The surface this nanobody covers is mostly a stretch of helix, where two phenylalanines and a leucine offer a greasy patch among polar and charged neighbors. It belongs to QCR7, a subunit of ubiquinol cytochrome c reductase from the brown alga Ectocarpus. All the structures and binding changes here come from computer prediction, with nothing measured at the bench.

The target: MARVLKKAGDFVLDVAATQYKRSMTRKLNAFGLKFDDLMIEEDPDVAEAVRRLTPEQQLARKRRQFRAFDISLKKTPLPDHIQAVQDPFEPYLQDIIKEVREERLERELLNQR

The starting nanobody: QVQLQESGGGLVQAGGSLRLSCAASGNTSSINFMGWYRQAPGKEREFVAGIYGDSTDYADSVKGRFTISRDNAKNTVYLQMNSLKPEDTAVYYCAAMSLSSGTGYWGQGTQVTVSS

The predicted pose of the binder on its target:
Amino acid sequence: MARVLKKAGDFVLDVAATQYKRSMTRKLNAFGLKFDDLMIEEDPDVAEAVRRLTPEQQLARKRRQFRAFDISLKKTPLPDHIQAVQDPFEPYLQDIIKEVREERLERELLNQR
Amino acid sequence: QVQLQESGGGLVQAGGSLRLSCAASGNTSSINFMGWYRQAPGKEREFVAGIYGDSTDYADSVKGRFTISRDNAKNTVYLQMNSLKPEDTAVYYCAAMSLSSGTGYWGQGTQVTVSS
Repeated sequence: MARVLKKAGDFVLDVAATQYKRSMTRKLNAFGLKFDDLMIEEDPDVAEAVRRLTPEQQLARKRRQFRAFDISLKKTPLPDHIQAVQDPFEPYLQDIIKEVREERLERELLNQR
Repeated sequence: QVQLQESGGGLVQAGGSLRLSCAASGNTSSINFMGWYRQAPGKEREFVAGIYGDSTDYADSVKGRFTISRDNAKNTVYLQMNSLKPEDTAVYYCAAMSLSSGTGYWGQGTQVTVSS
């Protein structure tokens, strides 16, 4: 019973994850965004991770974000041929954020006695 | 639902300064971007300045003269406009966007007139 319920739950989660990713891909492509562009610097760990990017990566991230701002306000999604060549789930920030968070947690534990 | 209220527009001589403010109210927790656009008579609405987290961007025509800043505690964005030129004359619109929903919002606009 538990193994069958676990497999059924995994299937439902897999279908939901696939539909979510498909929907997210469509939105990201329309705005010319990468998934990692949605992680914002109001979180101090994200701010530090962005500071660790190369200047070229920081500029590209900034240009994508401000282009998406303009697209949303004017309701002018990117042309289909531009959307078709994008890789919105290409990671560039997620692993850096994880590293920053582990470093902070290690410091907090060392400061505990 | 988000409402944007601009203030600070007016008439100023060339070389002068103005400070625009835009206060956001309503469900503001989802607002990621805030910024300013402007529209001169007979022209399209154009980007002036924007702020997202610590990141700012400016139109080339205003770099070095205009500075955008944000007070997150008050959900207010400011545009400090220095060394104003007659070509800066326009209606200035505050804009905001929720990045997660893709929803954008506009203010009503405030007139800035720069006389020579």

Numbering runs sequentially along each chain, without an antibody scheme, and mutations always refer to the binder. At the start, F33 in the binder's CDR1 lies against the target's Q65, F66 and F69. CDR2 covers the target's K62 and F66 and reaches toward I40, while CDR3 meets A68, F69, S72 and L73. The binder's framework contributes through Y37, F47 and W106. Each variant is built on the current lead, initially this starting design, and compared with it.

## Two tyrosines in CDR3

Does T103->Y + G104->Y undermine what the starting design already does well? Yes, predicted binding falls sharply, and the pair is dropped. The original residues only graze the target, T103 at S72 and G104 at S72 and L73. With the tyrosines, the model cannot place the binder reliably, so there are no new contacts to read. Two large rings may crowd the helix, though neither can be blamed individually.

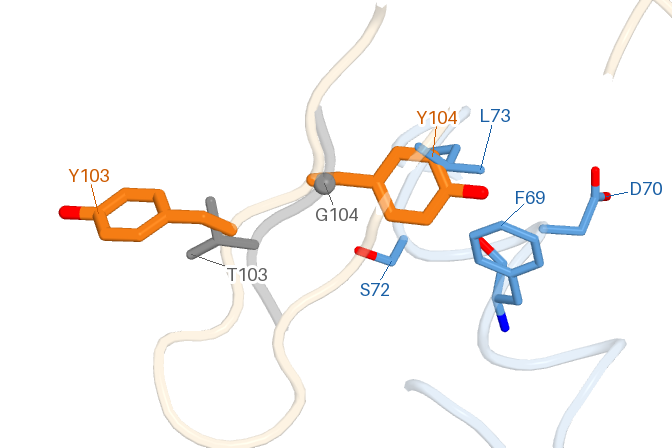
G104->Y + T103->Y laid onto the earlier design's pose near target F69, D70, S72 and L73, with old side chains gray, new ones orange and target residues blue. Dashes in these pictures mark polar contacts in a single prediction; only those that persist from model to model count as bonds in the text.

## Isoleucine at 33

I'm curious: does F33->I leave the target bound more firmly? Yes, far more firmly in the prediction, and this becomes the current lead. Isoleucine touches the target's Q65, F66 and F69, just as phenylalanine did. Nearby, the binder's Y37 trades its packing against target D70 for F69, and G104 gains a backbone hydrogen bond to target S72. A smaller hydrophobic side chain probably lets the surrounding binder settle better against the helix.

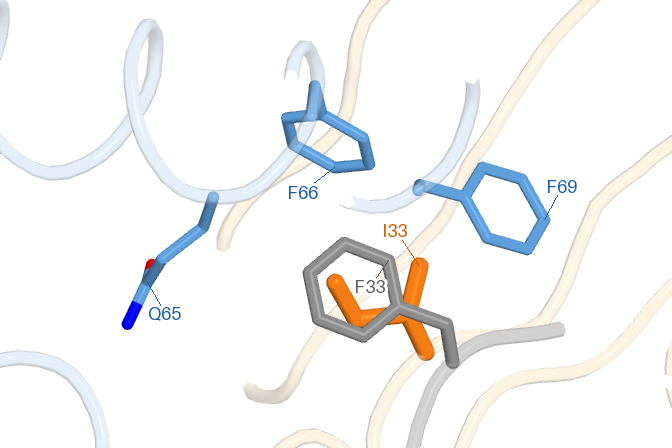
F33->I beside the target's Q65, F66 and F69.

## Positions 50 and 105

What's the verdict on G50->R + Y105->N: tighter, looser or the same? Looser, the model says, so the lead stays. In CDR2, glycine only brushes the target's F66, whereas arginine lies against F66 and F69. Position 105 in CDR3 skims target L73 either way. Although the binder picks up contacts elsewhere, its F47 loses target F69, Y52 loses I40, and D57 loses K62. A long, charged side chain may suit this aromatic patch poorly, but the asparagine could share the blame.

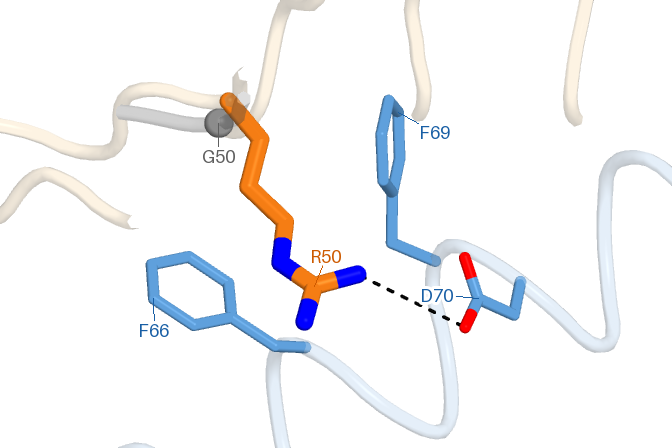
G50->R with the target's F66, F69 and D70.

## Positions 34 and 50

Is M34->F + G50->A a stronger binder than the current lead, or a weaker one? Neither; predicted binding is equivalent, and the pair is left behind. Position 34 in CDR1 remains at the fringe of the target's F69. Alanine's methyl group reaches target F66 and F69, and the binder's Y52 and S55 add contacts, but F47 again loses F69 and D57 loses K62. The gains and losses seem to cancel.

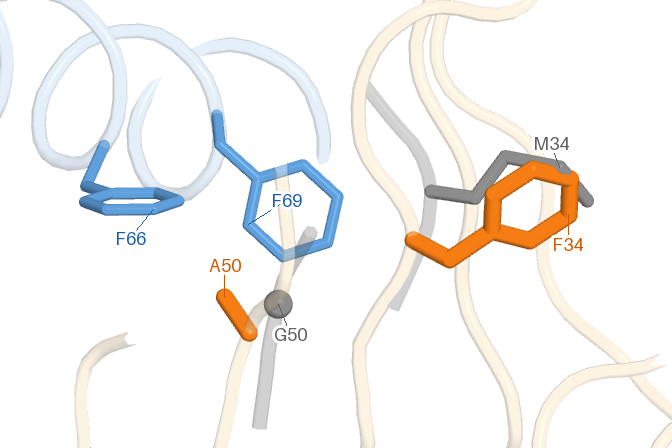
G50->A + M34->F near the target's F66 and F69.

## Threonine at 101

If the budget covers only variants that improve binding, does S101->T qualify? It doesn't; computed binding is flat. Neither serine nor threonine makes lasting contact from this CDR3 position, so the added methyl group has nothing obvious to do. The lead keeps its serine.

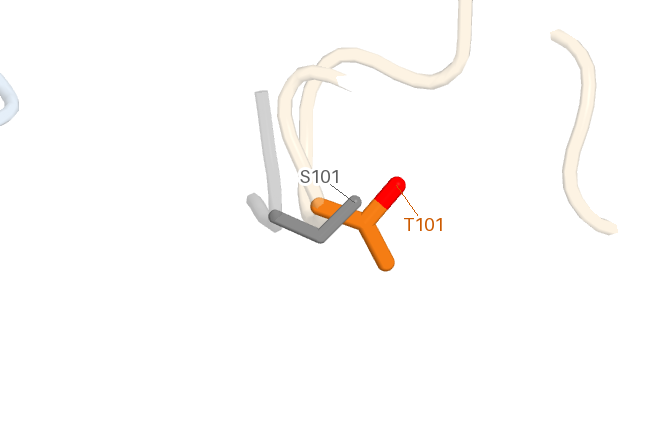
S101->T, with no target residue close enough to draw.

## Alanine at 104

Is G104->A predicted to be the better binder? No, it is comparable, and glycine stays. The lead's G104 makes a backbone hydrogen bond to the target's S72, while alanine instead rests against S72 and L73. There appears to be room for a methyl group here, with no net reward for the exchange.

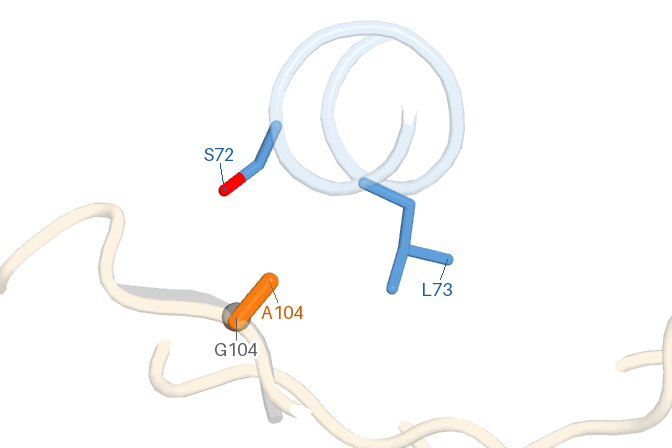
G104->A next to the target's S72 and L73.

## Positions 35 and 100

Does G35->H + S100->T undercut the current lead? Yes, predicted binding is far weaker, and the variant is discarded. G35 in CDR1 lies at the edge of the target's F69, while S100 in CDR3 has no steady partner. The variant yields no trustworthy binding pose. A histidine ring crowding the space beside F69 is the likelier cause, although the two mutations aren't tested separately.

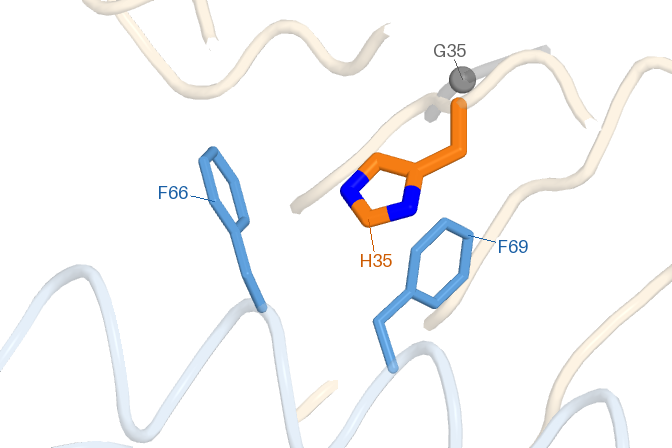
G35->H near the target's F66 and F69.

## Positions 32 and 97

Would N32->K + M97->W hold the target more firmly? No, less firmly according to the model, so neither is kept. In CDR1, lysine turns a glancing contact with the target's I40 into real packing and forms a salt bridge with E42. In CDR3, tryptophan keeps methionine's contacts with target F31, A68, F69 and S72, adding a hydrogen bond to S72. However, the binder's W106 loses its hydrogen bond to the backbone of target L73. Perhaps the rigid ring shifts the fit, but the contacts alone don't settle why this pair falls short.

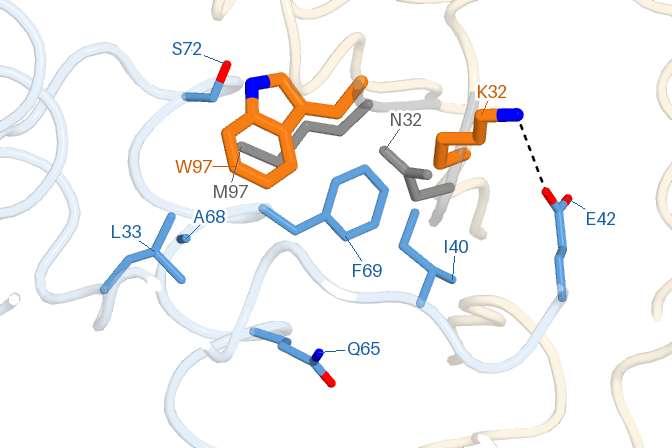
M97->W + N32->K among the target's L33, I40, E42, Q65, A68, F69 and S72.

## Leucine at 103

Tighter, looser or the same for T103->L? The same, as modelled, and the lead is unchanged. Like threonine, leucine only skims the target's S72. A greasier side chain presumably earns little without a hydrophobic surface to bury itself against.

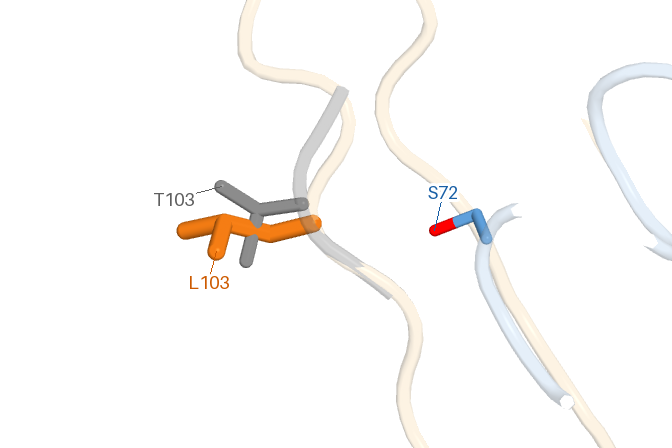
T103->L beside the target's S72.

## Positions 33 and 100

Which better describes I33->F + S100->Y, stronger than the current lead or weaker? Much weaker in the prediction, so I33 and S100 remain. Phenylalanine touches the target's Q65, F66 and F69 as isoleucine does, and tyrosine, unlike serine, just reaches target L38. Meanwhile the binder's Y37 loses target F69 and M97 loses F31. Tyrosine may contribute, but the earlier single mutation at 33 points to the returning phenylalanine, whose bulk may hold its neighbors off the target.

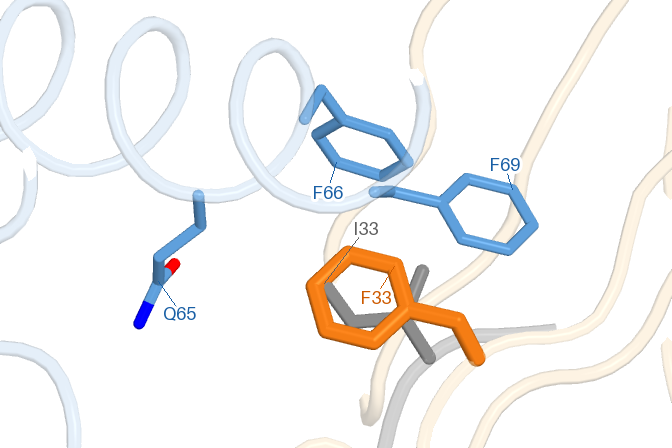
I33->F against the target's Q65, F66 and F69.

## Positions 55 and 103

Does S55->N + T103->D earn a place in a budget reserved for improvements? It does; predicted binding goes up, and both mutations enter the current lead. In CDR2, asparagine brushes the target's E41 as well as the F66 that serine grazed. In CDR3, aspartate stays at the margin of target S72. Polar side chains are reasonable at the rim of an interface, but these faint contacts don't explain the gain or show which mutation supplies it.

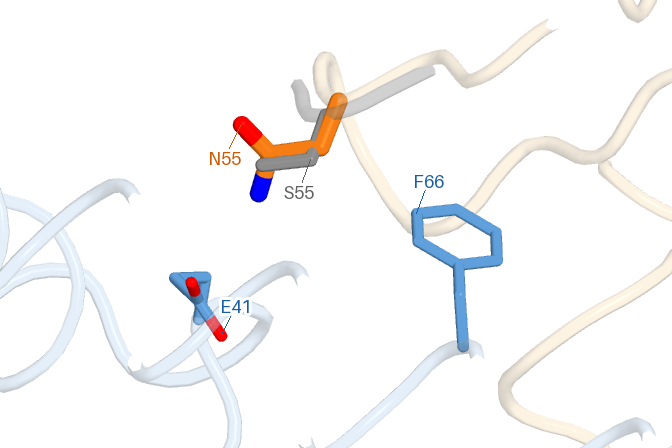
S55->N near the target's E41 and F66.

## Positions 52 and 102

Is Y52->V + G102->L predicted to bind better? Yes, and the pair becomes part of the current lead. In CDR2, tyrosine had contacted the target's I40, E41 and Q65, with a hydrogen bond to E41; valine sits against F66 instead. In CDR3, leucine exchanges glycine's backbone hydrogen bond to target S72 for packing against K27 and F31. The binder's L99 also shifts from target L33 to L38, and G104 loses its bond to S72. New hydrophobic contact plausibly outweighs the lost hydrogen bonds, though the credit belongs to the two mutations together.

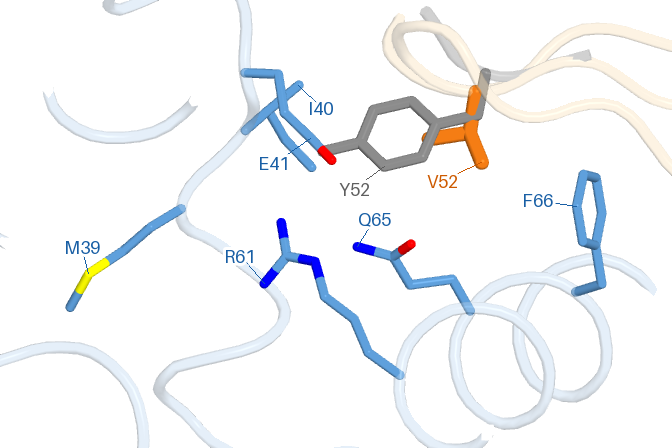
Y52->V among the target's M39, I40, E41, R61, Q65 and F66.

## Positions 28 and 101

Does T28->V + S101->T erode what the current lead does well? No, it keeps pace in the model, but isn't adopted. Neither position 28 in CDR1 nor 101 in CDR3 holds a steady contact before or after, which fits the lack of effect.

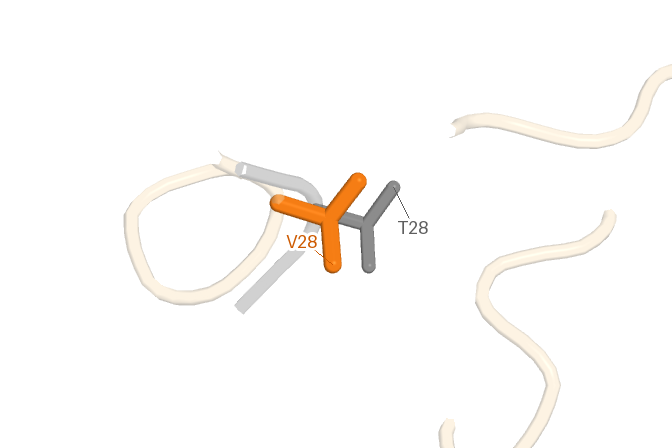
T28->V, with no target residue near enough to show.

## Arginine at 95

I'd like to know whether A95->R gives a firmer grip. No, the predicted grip is weaker, and alanine stays. At the base of CDR3, A95 nestles against the target's F69 and L73. Arginine keeps those contacts and hydrogen-bonds to target S72, including its backbone. But two binder framework residues lose their hydrogen bonds, Y37 to target D70 and W106 to the backbone of L73. Even with other contacts gained around the rim, forcing a long, charged side chain into this hydrophobic spot seems to cost more than it returns.

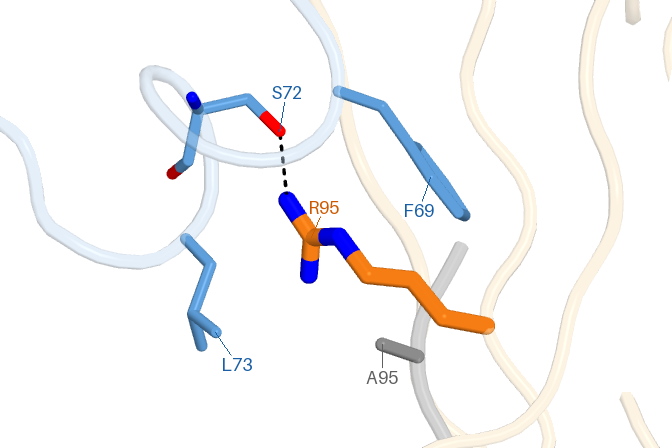
A95->R with the target's F69, S72 and L73.

## Positions 99 and 100

What's the call on L99->H + S100->R: tighter, looser or unchanged? Unchanged in the prediction, so the lead stands. Leucine touches the target's L38 and I40, histidine keeps only I40, and position 100 still finds no steady partner. The binder's M97 loses target F31, while S101 and L102 gain backbone hydrogen bonds to target K27 and S72, respectively. CDR3 appears to compensate by adjusting its contacts.

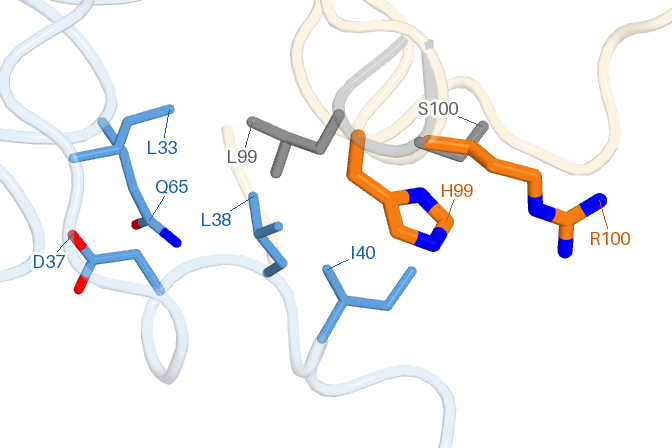
L99->H + S100->R near the target's L33, D37, L38, I40 and Q65.

## Serine at 54

Does D54->S make a stronger binder or a weaker one? Neither; the two are computed to be equivalent, and aspartate stays. Removing a negative charge near the target's E41 might sound helpful, but neither side chain at this CDR2 position engages the target consistently.

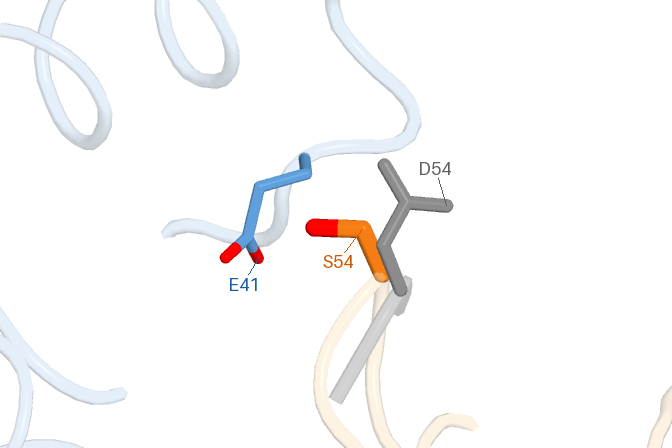
D54->S near the target's E41.

## Threonine at 101 with new neighbors

With L102 and D103 now alongside, does S101->T merit the budget? It doesn't; predicted binding is flat again, and it is set aside. Position 101 still has no lasting contact. The binder's framework K74 picks up the target's E42, without evident benefit.

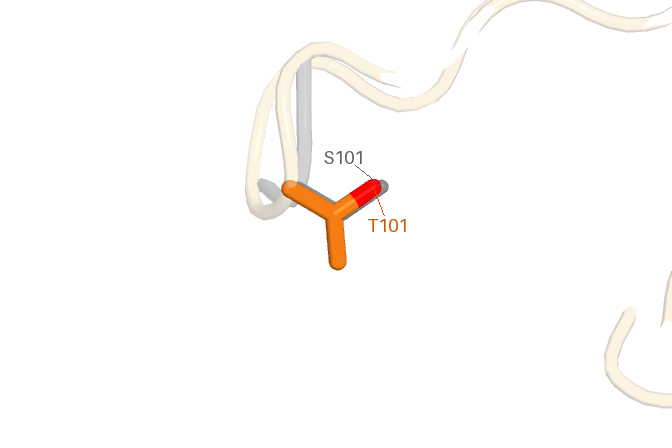
S101->T, with no target residue within drawing range.

## Positions 33 and 54

Is I33->A + D54->S the better binder in the model? No, it is comparable, and the lead holds. Alanine keeps the target's F69 but gives up Q65 and F66, while serine now hydrogen-bonds to target E41. The binder's Y37 loses target F69 and M97 loses F31, as they did with phenylalanine at 33, so those losses alone can't explain that earlier drop. Position 33 seems to tolerate shrinking better than added bulk, though the serine may offset a cost.

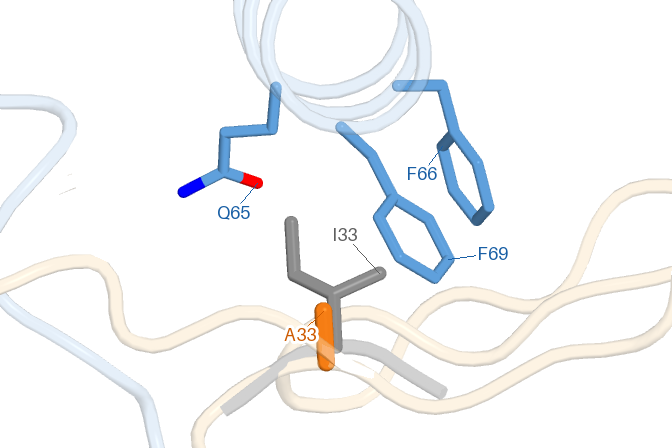
I33->A beside the target's Q65, F66 and F69.

## Valine at 28

Does T28->V on its own undermine the current lead? No, predicted binding keeps pace, and threonine is retained. Valine swaps a hydroxyl for a methyl group at a CDR1 position that has no stable contact with the target either way.

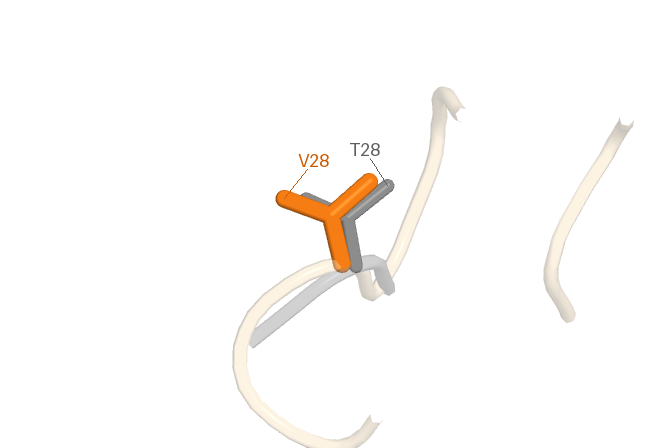
T28->V, with no target residue close enough to appear.

## What the predictions favor

The best design overall carries F33->I + Y52->V + S55->N + G102->L + T103->D. It is predicted to bind far better than the starting nanobody, with a confidently modelled interface.

Its sequence: QVQLQESGGGLVQAGGSLRLSCAASGNTSSINIMGWYRQAPGKEREFVAGIVGDNTDYADSVKGRFTISRDNAKNTVYLQMNSLKPEDTAVYYCAAMSLSSLDGYWGQGTQVTVSS

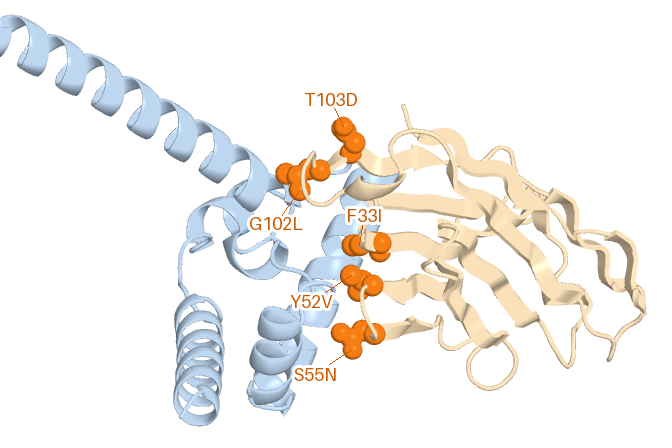
The whole final complex, with the target pale blue, the binder pale orange and side chains that differ from the start shown as orange spheres.

The predictions favor a close hydrophobic fit around the target's F66, F69 and L73. On the binder, that means isoleucine rather than phenylalanine at 33, the clearest single gain, and a small residue such as alanine at 95. Y37, F47, M97 and W106 complete the patch, with Y37 hydrogen-bonding to target D70 and W106 to the backbone of L73. The binder's T56 and D57 hold the target's K62.

Around this core, the model prefers the aliphatic pair V52 and L102, which meet target F66 and the K27 and F31 surface, respectively. It also likes the polar pair N55 and D103, for reasons that remain unclear. The binder's L99 covers target L38 and I40 but appears replaceable, and the conservative changes tried at 28, 54 and 101 make little difference.

The main thing to avoid is extra bulk against the central helix. Phenylalanine at 33 and arginine at 95 are each disfavored, and large residues at 35, 50, 97 and 104 are suspect, though tested only alongside other mutations. On this target, a new hydrogen bond or salt bridge is no guarantee of better predicted binding, particularly when it comes with the loss of the framework's own hydrogen bonds.